Student: The target is endonuclease III from Novispirillaceae: MAGWIRDPHQLPDAPGAYVLRMVFGFPVPLPPRFAEAHGAALEPGTYLYCGSARGGGGLRARCGRHLAVDKPRRWHVDWLTTAAGDTAVWPVAGGDECALRGALTVAGAAAPVPGFGSSDCRRCPAHLLRWPDAAADVTSVLAGLTSDGG

The starting minibinder is: MNKFKIPLSYVYSAFNVAYKILENEDRKKLFDIFKKGQKAESKKQIEDALKDVAELLLKKYSIEELEKLGEKHAISEKERKGFKLMIEVYKESQ

A model of the two together, with the target as the first chain:
């Protein structure tokens, strides 16, 4: 059943898209490249990263990495997941990350770091979104976008 | 028996919880410790950063109070473990 997953063993072993939710209780440092360009930390709050897992290992491998406590920081998003006080993943088997990003933007999320996570994406300005503090629960938006795929 | 690594996620978690416990002026001191710690190149420098956070908190709270505040303010198992790790690093440095 669809929902927020914190335990990697519950992730589907299939390709798809996902929404990574990160909660920050402390101002979030950006990876060096973005920190040099922007010079600012992200404010505390709830952030959403829209990604895909099309390669070997599928959603379980990719999202499992996001949920891991001890890992090298190889991807830009690793800097954020390492700093987050809470991480959870909403997998969407067979889904499209740009569609997820678009729907979340319509629902009120904004992209505080232009270009983050979208270096080779021609359709999206950024894959990192900030969920507004006063908005309705993002869970209902995602539930409306996803279907029971088992 | 094993050499322990201090996962960077637990270090950030200790700062996350400390930030929730501290107020305005002490948050500035916490941020200064954080910026210095971002330049850490060794396990010892990371441990020193955690000890500095613990010392800042201990100016206002006992260890017993910090254990309770950590449970109150942590939002995840990662935050609970990271804050406890900071306290243990401090205790081992005595």
């Amino acid at each position: 059943m669809a929902g927020w997953i914190r335990d990697p063993h519950q992730l589907p072993d299939a390709p798809g898209a996902y929404v990574l939710r990160m909660v920050f209780g402390f101002p979030v440092p950006l990876p060096p490249r973005f920190a040099e360009a922007h010079g600012a930390a992200l404010e505390p709050g709830t952030y959403l990263y829209c990604g895909s897992a099309r390669g070997g290992g599928g959603l379980r491998a990719r999202c499992g990495r996001h949920l891991a406590v001890d890992k090298p920081r190889r991807w830009h998003v690793d800097w954020l997941t390492t700093a987050a006080g809470d991480t959870a993943v909403w997998p969407v088997a067979g889904g499209d990350e740009c569609a997820l990003r678009g729907a979340l933007t319509v629902a009120g999320a904004a992209a505080p770091v232009p270009g983050f996570g979208s270096s080779d994406c021609r359709r999206c300005p950024a894959h990192l979104l900030r969920w507004p503090d006063a908005a309705a629960d993002v869970t209902s938006v995602l539930a409306g976008l996803t279907s029971d795929g088992g | 028996m094993n050499k322990f690594k201090i996962p960077l996620s637990y270090v950030y978690s200790a700062f996350n919880v400390a930030y929730k416990i501290l107020e305005n002026e002490d948050r500035k001191k916490l941020f200064d410790i954080f910026k210095k710690g971002q330049k850490a190149e060794s396990k010892k420098q990371i441990e020193d950063a955690l000890k500095d956070v613990a010392e800042l908190l201990l100016k206002k709270y006992s260890i017993e109070e910090l254990e309770k505040l950590g449970e109150k303010h942590a939002i995840s198992e990662k935050e609970r473990k990271g804050f406890k790790l900071m306290i243990e690093v401090y205790k081992e440095s005595q």

How does it sit?

Tutor: The structures and binding changes are all computed, with none confirmed by measurement. Binder Phe15, Tyr19, Leu30, Phe31 and Phe34 gather around target Phe26, while binder Ser9, Asn16, Ser76 and Lys78 hydrogen-bond to the target's backbone. Each variant is compared with the template, the best design so far.

Student: Binder Phe34 touches target Phe26 and Pro29, and binder Glu79 meets target Gly85. Does Phe34Leu+Glu79Gln give better affinity?

Tutor: No, poorer predicted affinity. Leucine keeps both partners, but glutamine only grazes the glycine, and binder Asn16 loses its bond to target Ala83. Either mutation could be responsible.

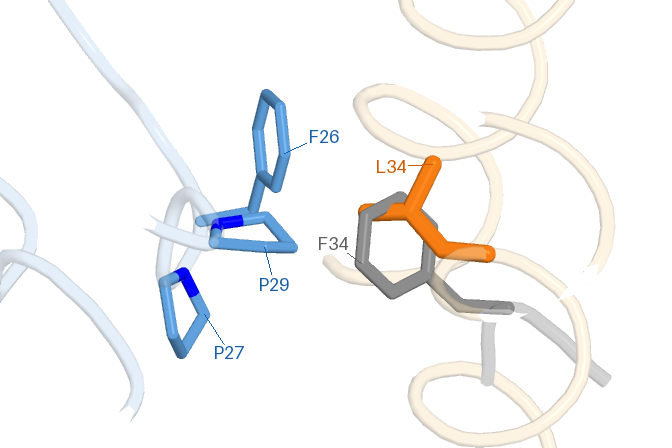
Phe34Leu by target Phe26 and Pro29, with the old side chain gray, the new orange and the target blue. The close-ups each come from a single predicted structure, whose polar contacts are dashed; the text goes by what most predictions agree on, which may be fewer bonds.

Student: Binder Leu30 touches target Phe26, and binder Lys78 bonds to the backbone of target Thr81 and Ala84. True or false: Leu30Phe+Lys78Phe binds less tightly.

Tutor: True, far less tightly in the prediction, with no reliable placement. Phenylalanine cannot donate lysine's hydrogen bonds, which may contribute.

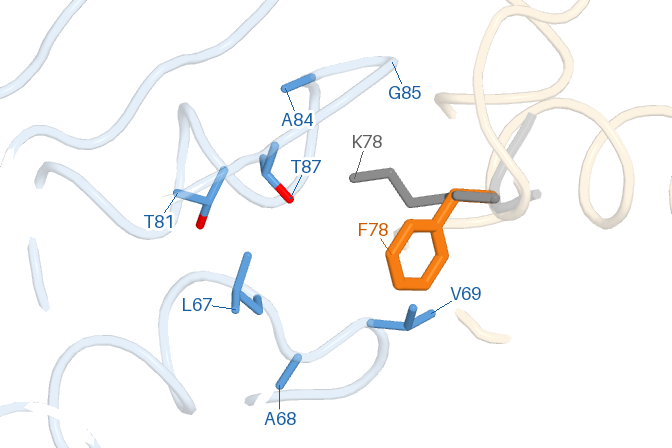
Lys78Phe, overlaid on the template's pose, near target Thr81 and Ala84.

Student: Binder Tyr19 rests on target Phe26 and Pro27. Would Tyr19Gln be a stronger or weaker candidate?

Tutor: Weaker, the prediction suggests. Glutamine bonds to the backbone of target Gly25 but leaves the proline, and binder Asn16 loses its bond to target Ala83. A broad ring probably covers this loop better.

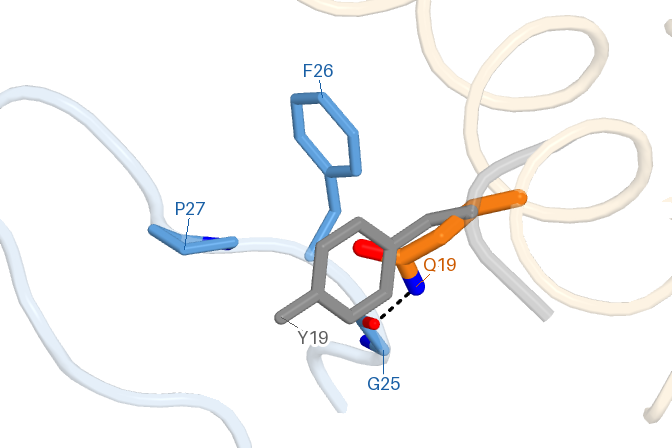
Tyr19Gln beside target Gly25, Phe26 and Pro27.

Student: Does Tyr19Trp+Glu79Ile, changing that same ring and the glutamate against target Gly85, strengthen binding?

Tutor: No, predicted binding gets weaker. Both replacements keep their partners, but binder Leu30 and Phe31 lose target Phe26. The larger ring may disturb its neighbours, though isoleucine could also be at fault.

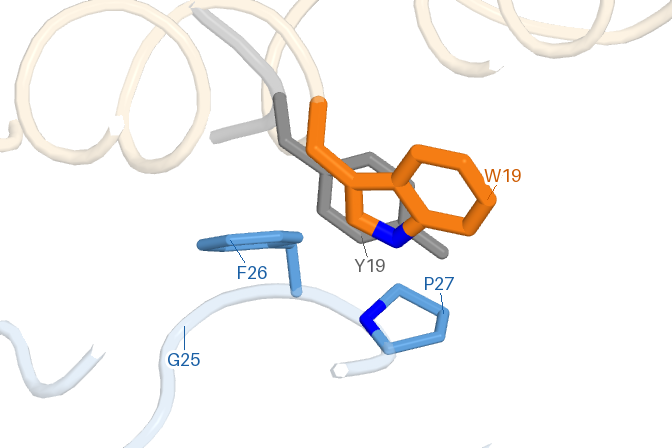
Tyr19Trp beside target Phe26 and Pro27.

Student: Binder Asn16 bonds to the backbone of target Ala83, and binder Lys78 to the backbone nearby. Say what Asn16Tyr+Lys78Met does to the interaction.

Tutor: It greatly loosens the modelled interaction, leaving the pose uncertain. Removing both polar anchors is a plausible cause.

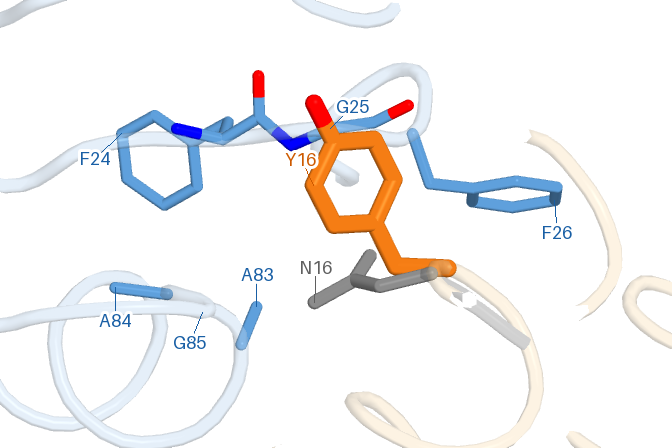
Asn16Tyr, overlaid on the template's pose, near target Gly25 and Ala83.

Student: Binder Tyr12 touches target Thr82 and Ala83, and binder Ile75 touches target Val23, Gly85 and Asp86. Would Tyr12Met+Ile75Phe bind weaker or stronger?

Tutor: Much weaker, by prediction. No dependable pose emerges, so contacts cannot explain which change of shape hurts.

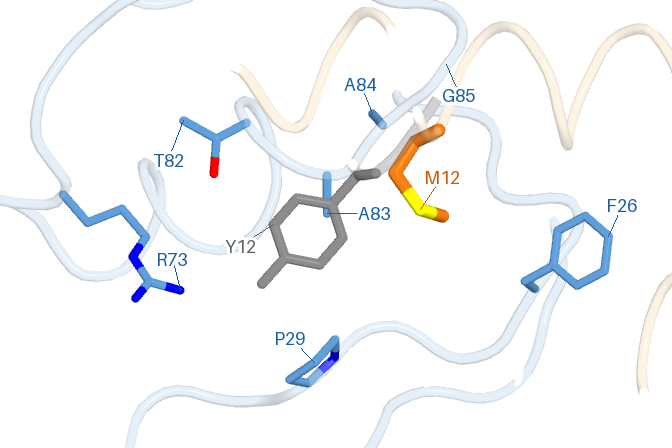
Tyr12Met near target Thr82 and Ala83.

Student: Binder Leu8 lies against target Arg73 and Thr82. Does Leu8His+Ile75Val, which also trims the isoleucine on target Val23, give better affinity?

Tutor: No, far poorer computed affinity, without a trustworthy arrangement. Both mutations reduce hydrophobic surface, which may matter here.

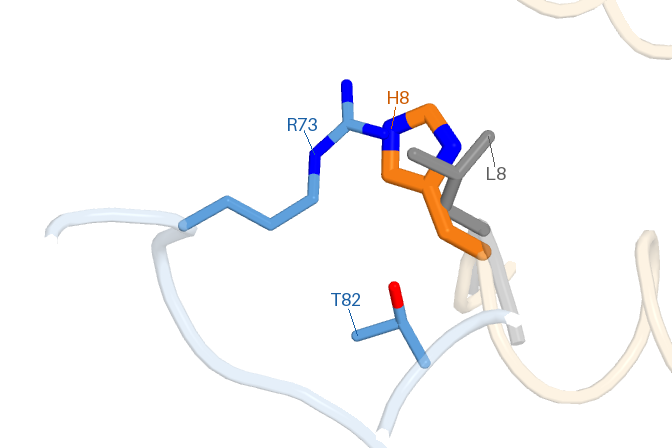
Leu8His near target Arg73 and Thr82.

Student: Asn16Ala+Lys78Tyr replaces the side chains bonded to target Ala83, Thr81 and Ala84. True or false: it binds less tightly.

Tutor: True, it is expected to bind much less tightly, and its position is unresolved. Alanine's side chain cannot hydrogen-bond, and rigid tyrosine probably cannot mimic lysine's flexible, charged reach.

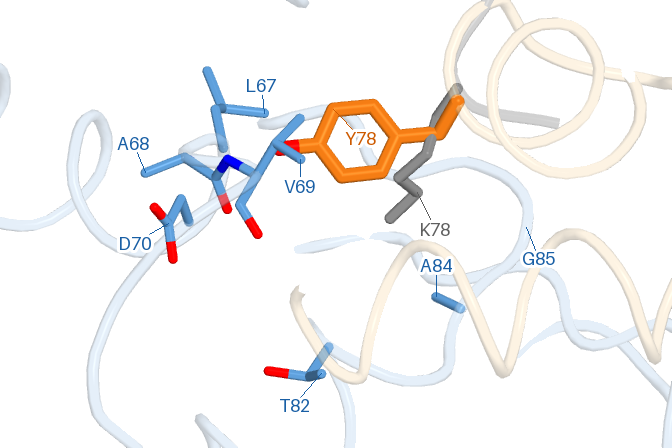
Lys78Tyr, overlaid on the template's pose, near target Val69 and Ala84.

Student: Tyr12Trp+Asn16Gln enlarges two residues that meet target Ala83. A stronger or weaker candidate?

Tutor: Far weaker, it seems from the prediction. With no reliable pose, crowding is only a guess, but even related side chains can fit differently.

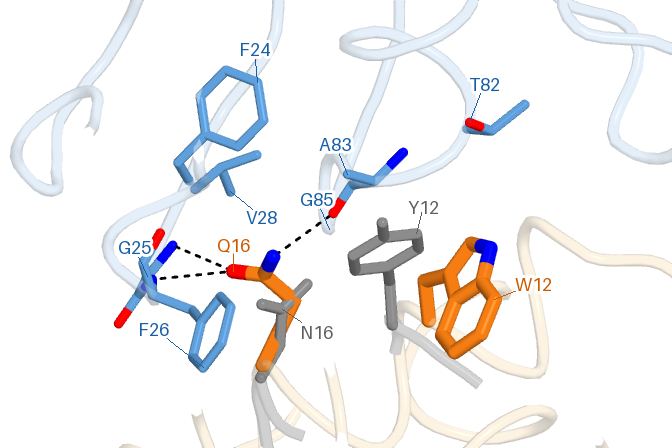
Tyr12Trp+Asn16Gln near target Phe26, Thr82 and Ala83.

Student: Binder Lys20 just brushes target Gly25, while binder Lys78 holds target Thr81 and Ala84. Does Lys20His+Lys78Met strengthen binding?

Tutor: No, modelled binding gets much weaker, with no clear placement. Every variant replacing binder Lys78 fares this way, suggesting its amino group matters, although it is never changed alone.

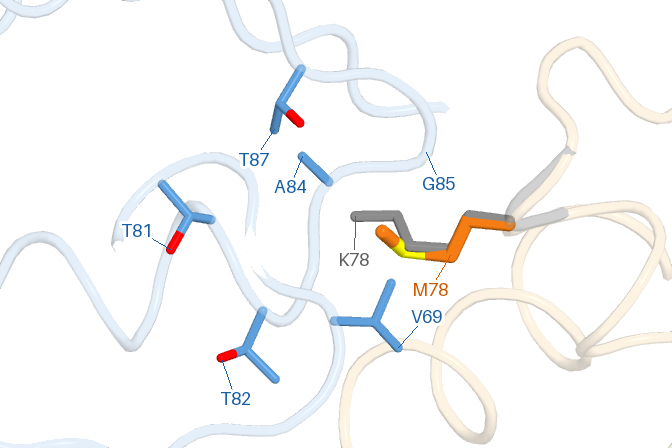
Lys78Met, overlaid on the template's pose, near target Thr81 and Ala84.

Student: Tyr12Phe removes the hydroxyl from the ring against target Thr82 and Ala83. What does that do?

Tutor: It tightens the predicted interaction, and this becomes the template. The ring stays on target Thr82, while binder Ser9 and Asn16 gain bonds to the backbone of target Val69 and Gly25, respectively. Shedding the hydroxyl may let the first helix settle better.

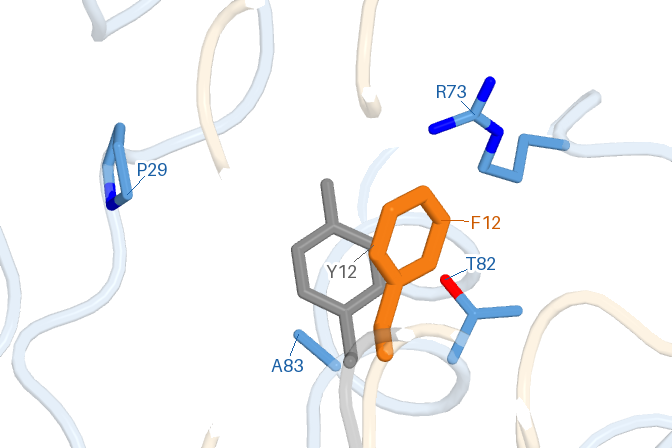
Tyr12Phe beside target Thr82 and Ala83.

Student: Binder Phe31 now touches target Phe26, Pro27 and Pro29, and binder Ile75 touches target Val23. Would Phe31Met+Ile75Met bind weaker or stronger?

Tutor: Weaker is the expectation. Binder Met75 adds target Gly85 and Asp86, but binder Met31 loses the prolines. Aromatic rings stack well against proline, so that loss may outweigh the gain.

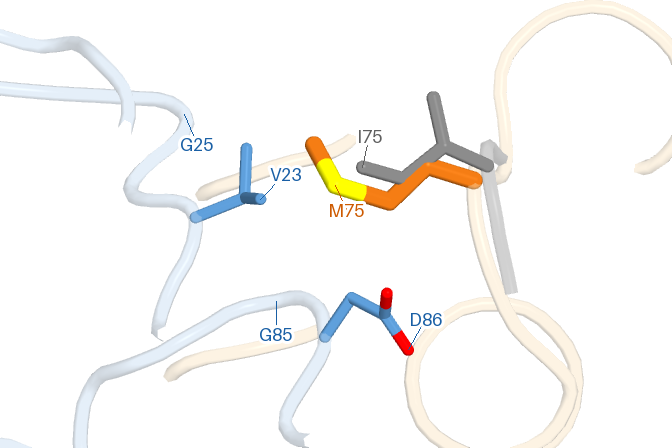
Ile75Met beside target Val23, Gly85 and Asp86.

Student: Binder Ser13 skims target Thr82, Ala84 and Gly85, and binder Phe34 touches target Phe26, Val28, Pro29 and Ala83. Does Ser13Ala+Phe34Asp give better affinity?

Tutor: No, poorer predicted affinity. Alanine makes no lasting contact, and aspartate keeps only target Phe26. A charge probably suits this nonpolar patch badly.

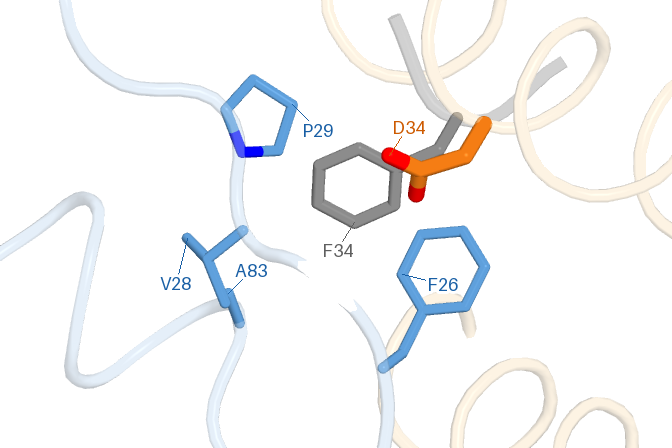
Phe34Asp beside target Phe26, Val28 and Pro29.

Student: Ser13Ala+Lys35Leu changes that serine again, along with the lysine on target Pro29. True or false: it binds less tightly.

Tutor: False; it is predicted to bind more tightly, and both mutations join the template. Alanine has no persistent partner and leucine only grazes the proline, so contacts don't explain the gain. Both residues favor helices, which might help.

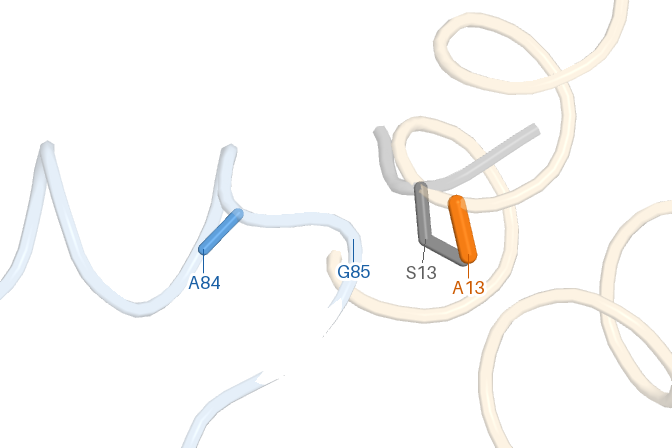
Ser13Ala near target Ala84 and Gly85.

Student: Binder Lys5, in a loop, has no regular partner, while binder Phe34 touches target Phe26, Pro29 and Ala83. Is Lys5His+Phe34Ala a stronger or weaker candidate?

Tutor: Stronger, as modelled, so both carry forward. Histidine hydrogen-bonds to target Asp70, and alanine keeps target Phe26, which binder Phe12 now reaches too. The new bond and repacking may offset the lost ring, but neither mutation can be credited alone.

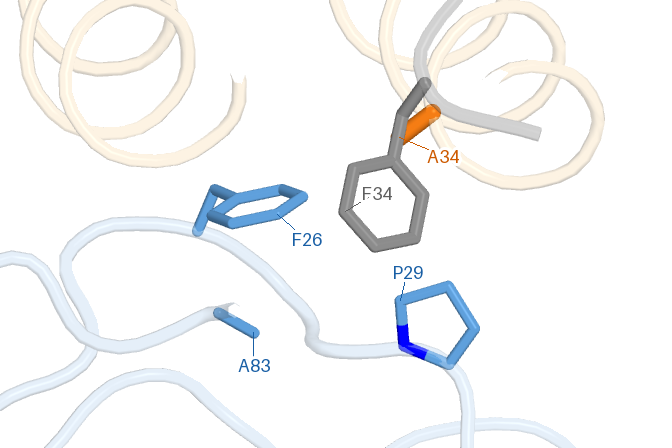
Phe34Ala near target Phe26, Pro29 and Ala83.

Student: Binder Glu79 still rests on target Gly85. Does Glu79His strengthen binding?

Tutor: No, predicted binding gets far weaker. Histidine adds a bond to that glycine's backbone, but binder Ile75 loses target Val23 and Asp86, and binder Ser76 also leaves the aspartate. Accommodating the ring seems to displace the neighbouring binder loop.

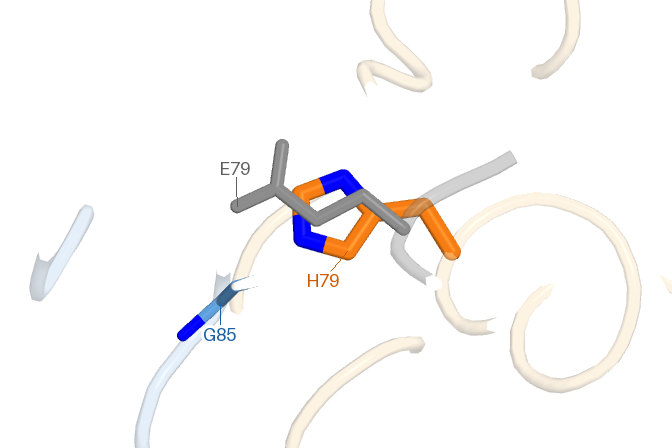
Glu79His beside target Gly85.

Student: Which design is best overall?

Tutor: Lys5His+Tyr12Phe+Ser13Ala+Phe34Ala+Lys35Leu, predicted to bind far better than the start, with a confidently modelled interface: MNKFHIPLSYVFAAFNVAYKILENEDRKKLFDIALKGQKAESKKQIEDALKDVAELLLKKYSIEELEKLGEKHAISEKERKGFKLMIEVYKESQ

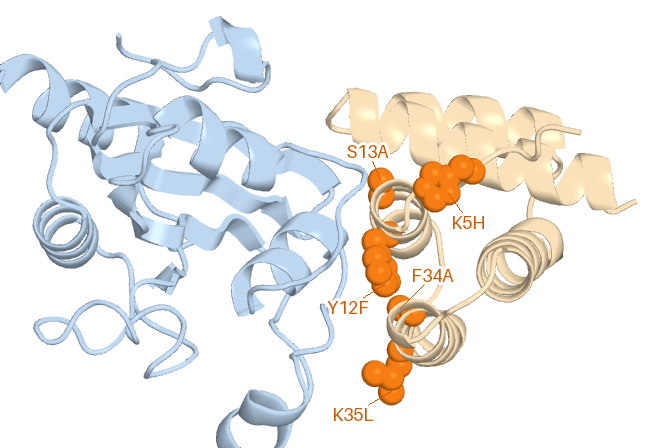
The final complex, with the target pale blue, the binder pale orange and the mutated side chains as orange spheres.

Student: What does this target want from a binder?

Tutor: The predictions favor aromatic cover and backbone hydrogen bonds. Binder Phe12 spans target Phe26, Thr82 and Ala83, while binder Tyr19 and Phe31 cover the target's Phe26 to Pro29 loop. Binder Ser9, Asn16, Ser76 and Lys78 supply polar groups for the target's backbone, binder His5 reaches target Asp70, and the binder's branched Ile75 sits on target Val23. Binder position 34 can be small, at least alongside His5.

On the binder, they disfavor glutamine at 19 and histidine at 79, where a new hydrogen bond comes at the cost of packing. Less certainly, since the mutations come in pairs, they argue against aspartate at 34 and against replacing Asn16, Ile75 or Lys78.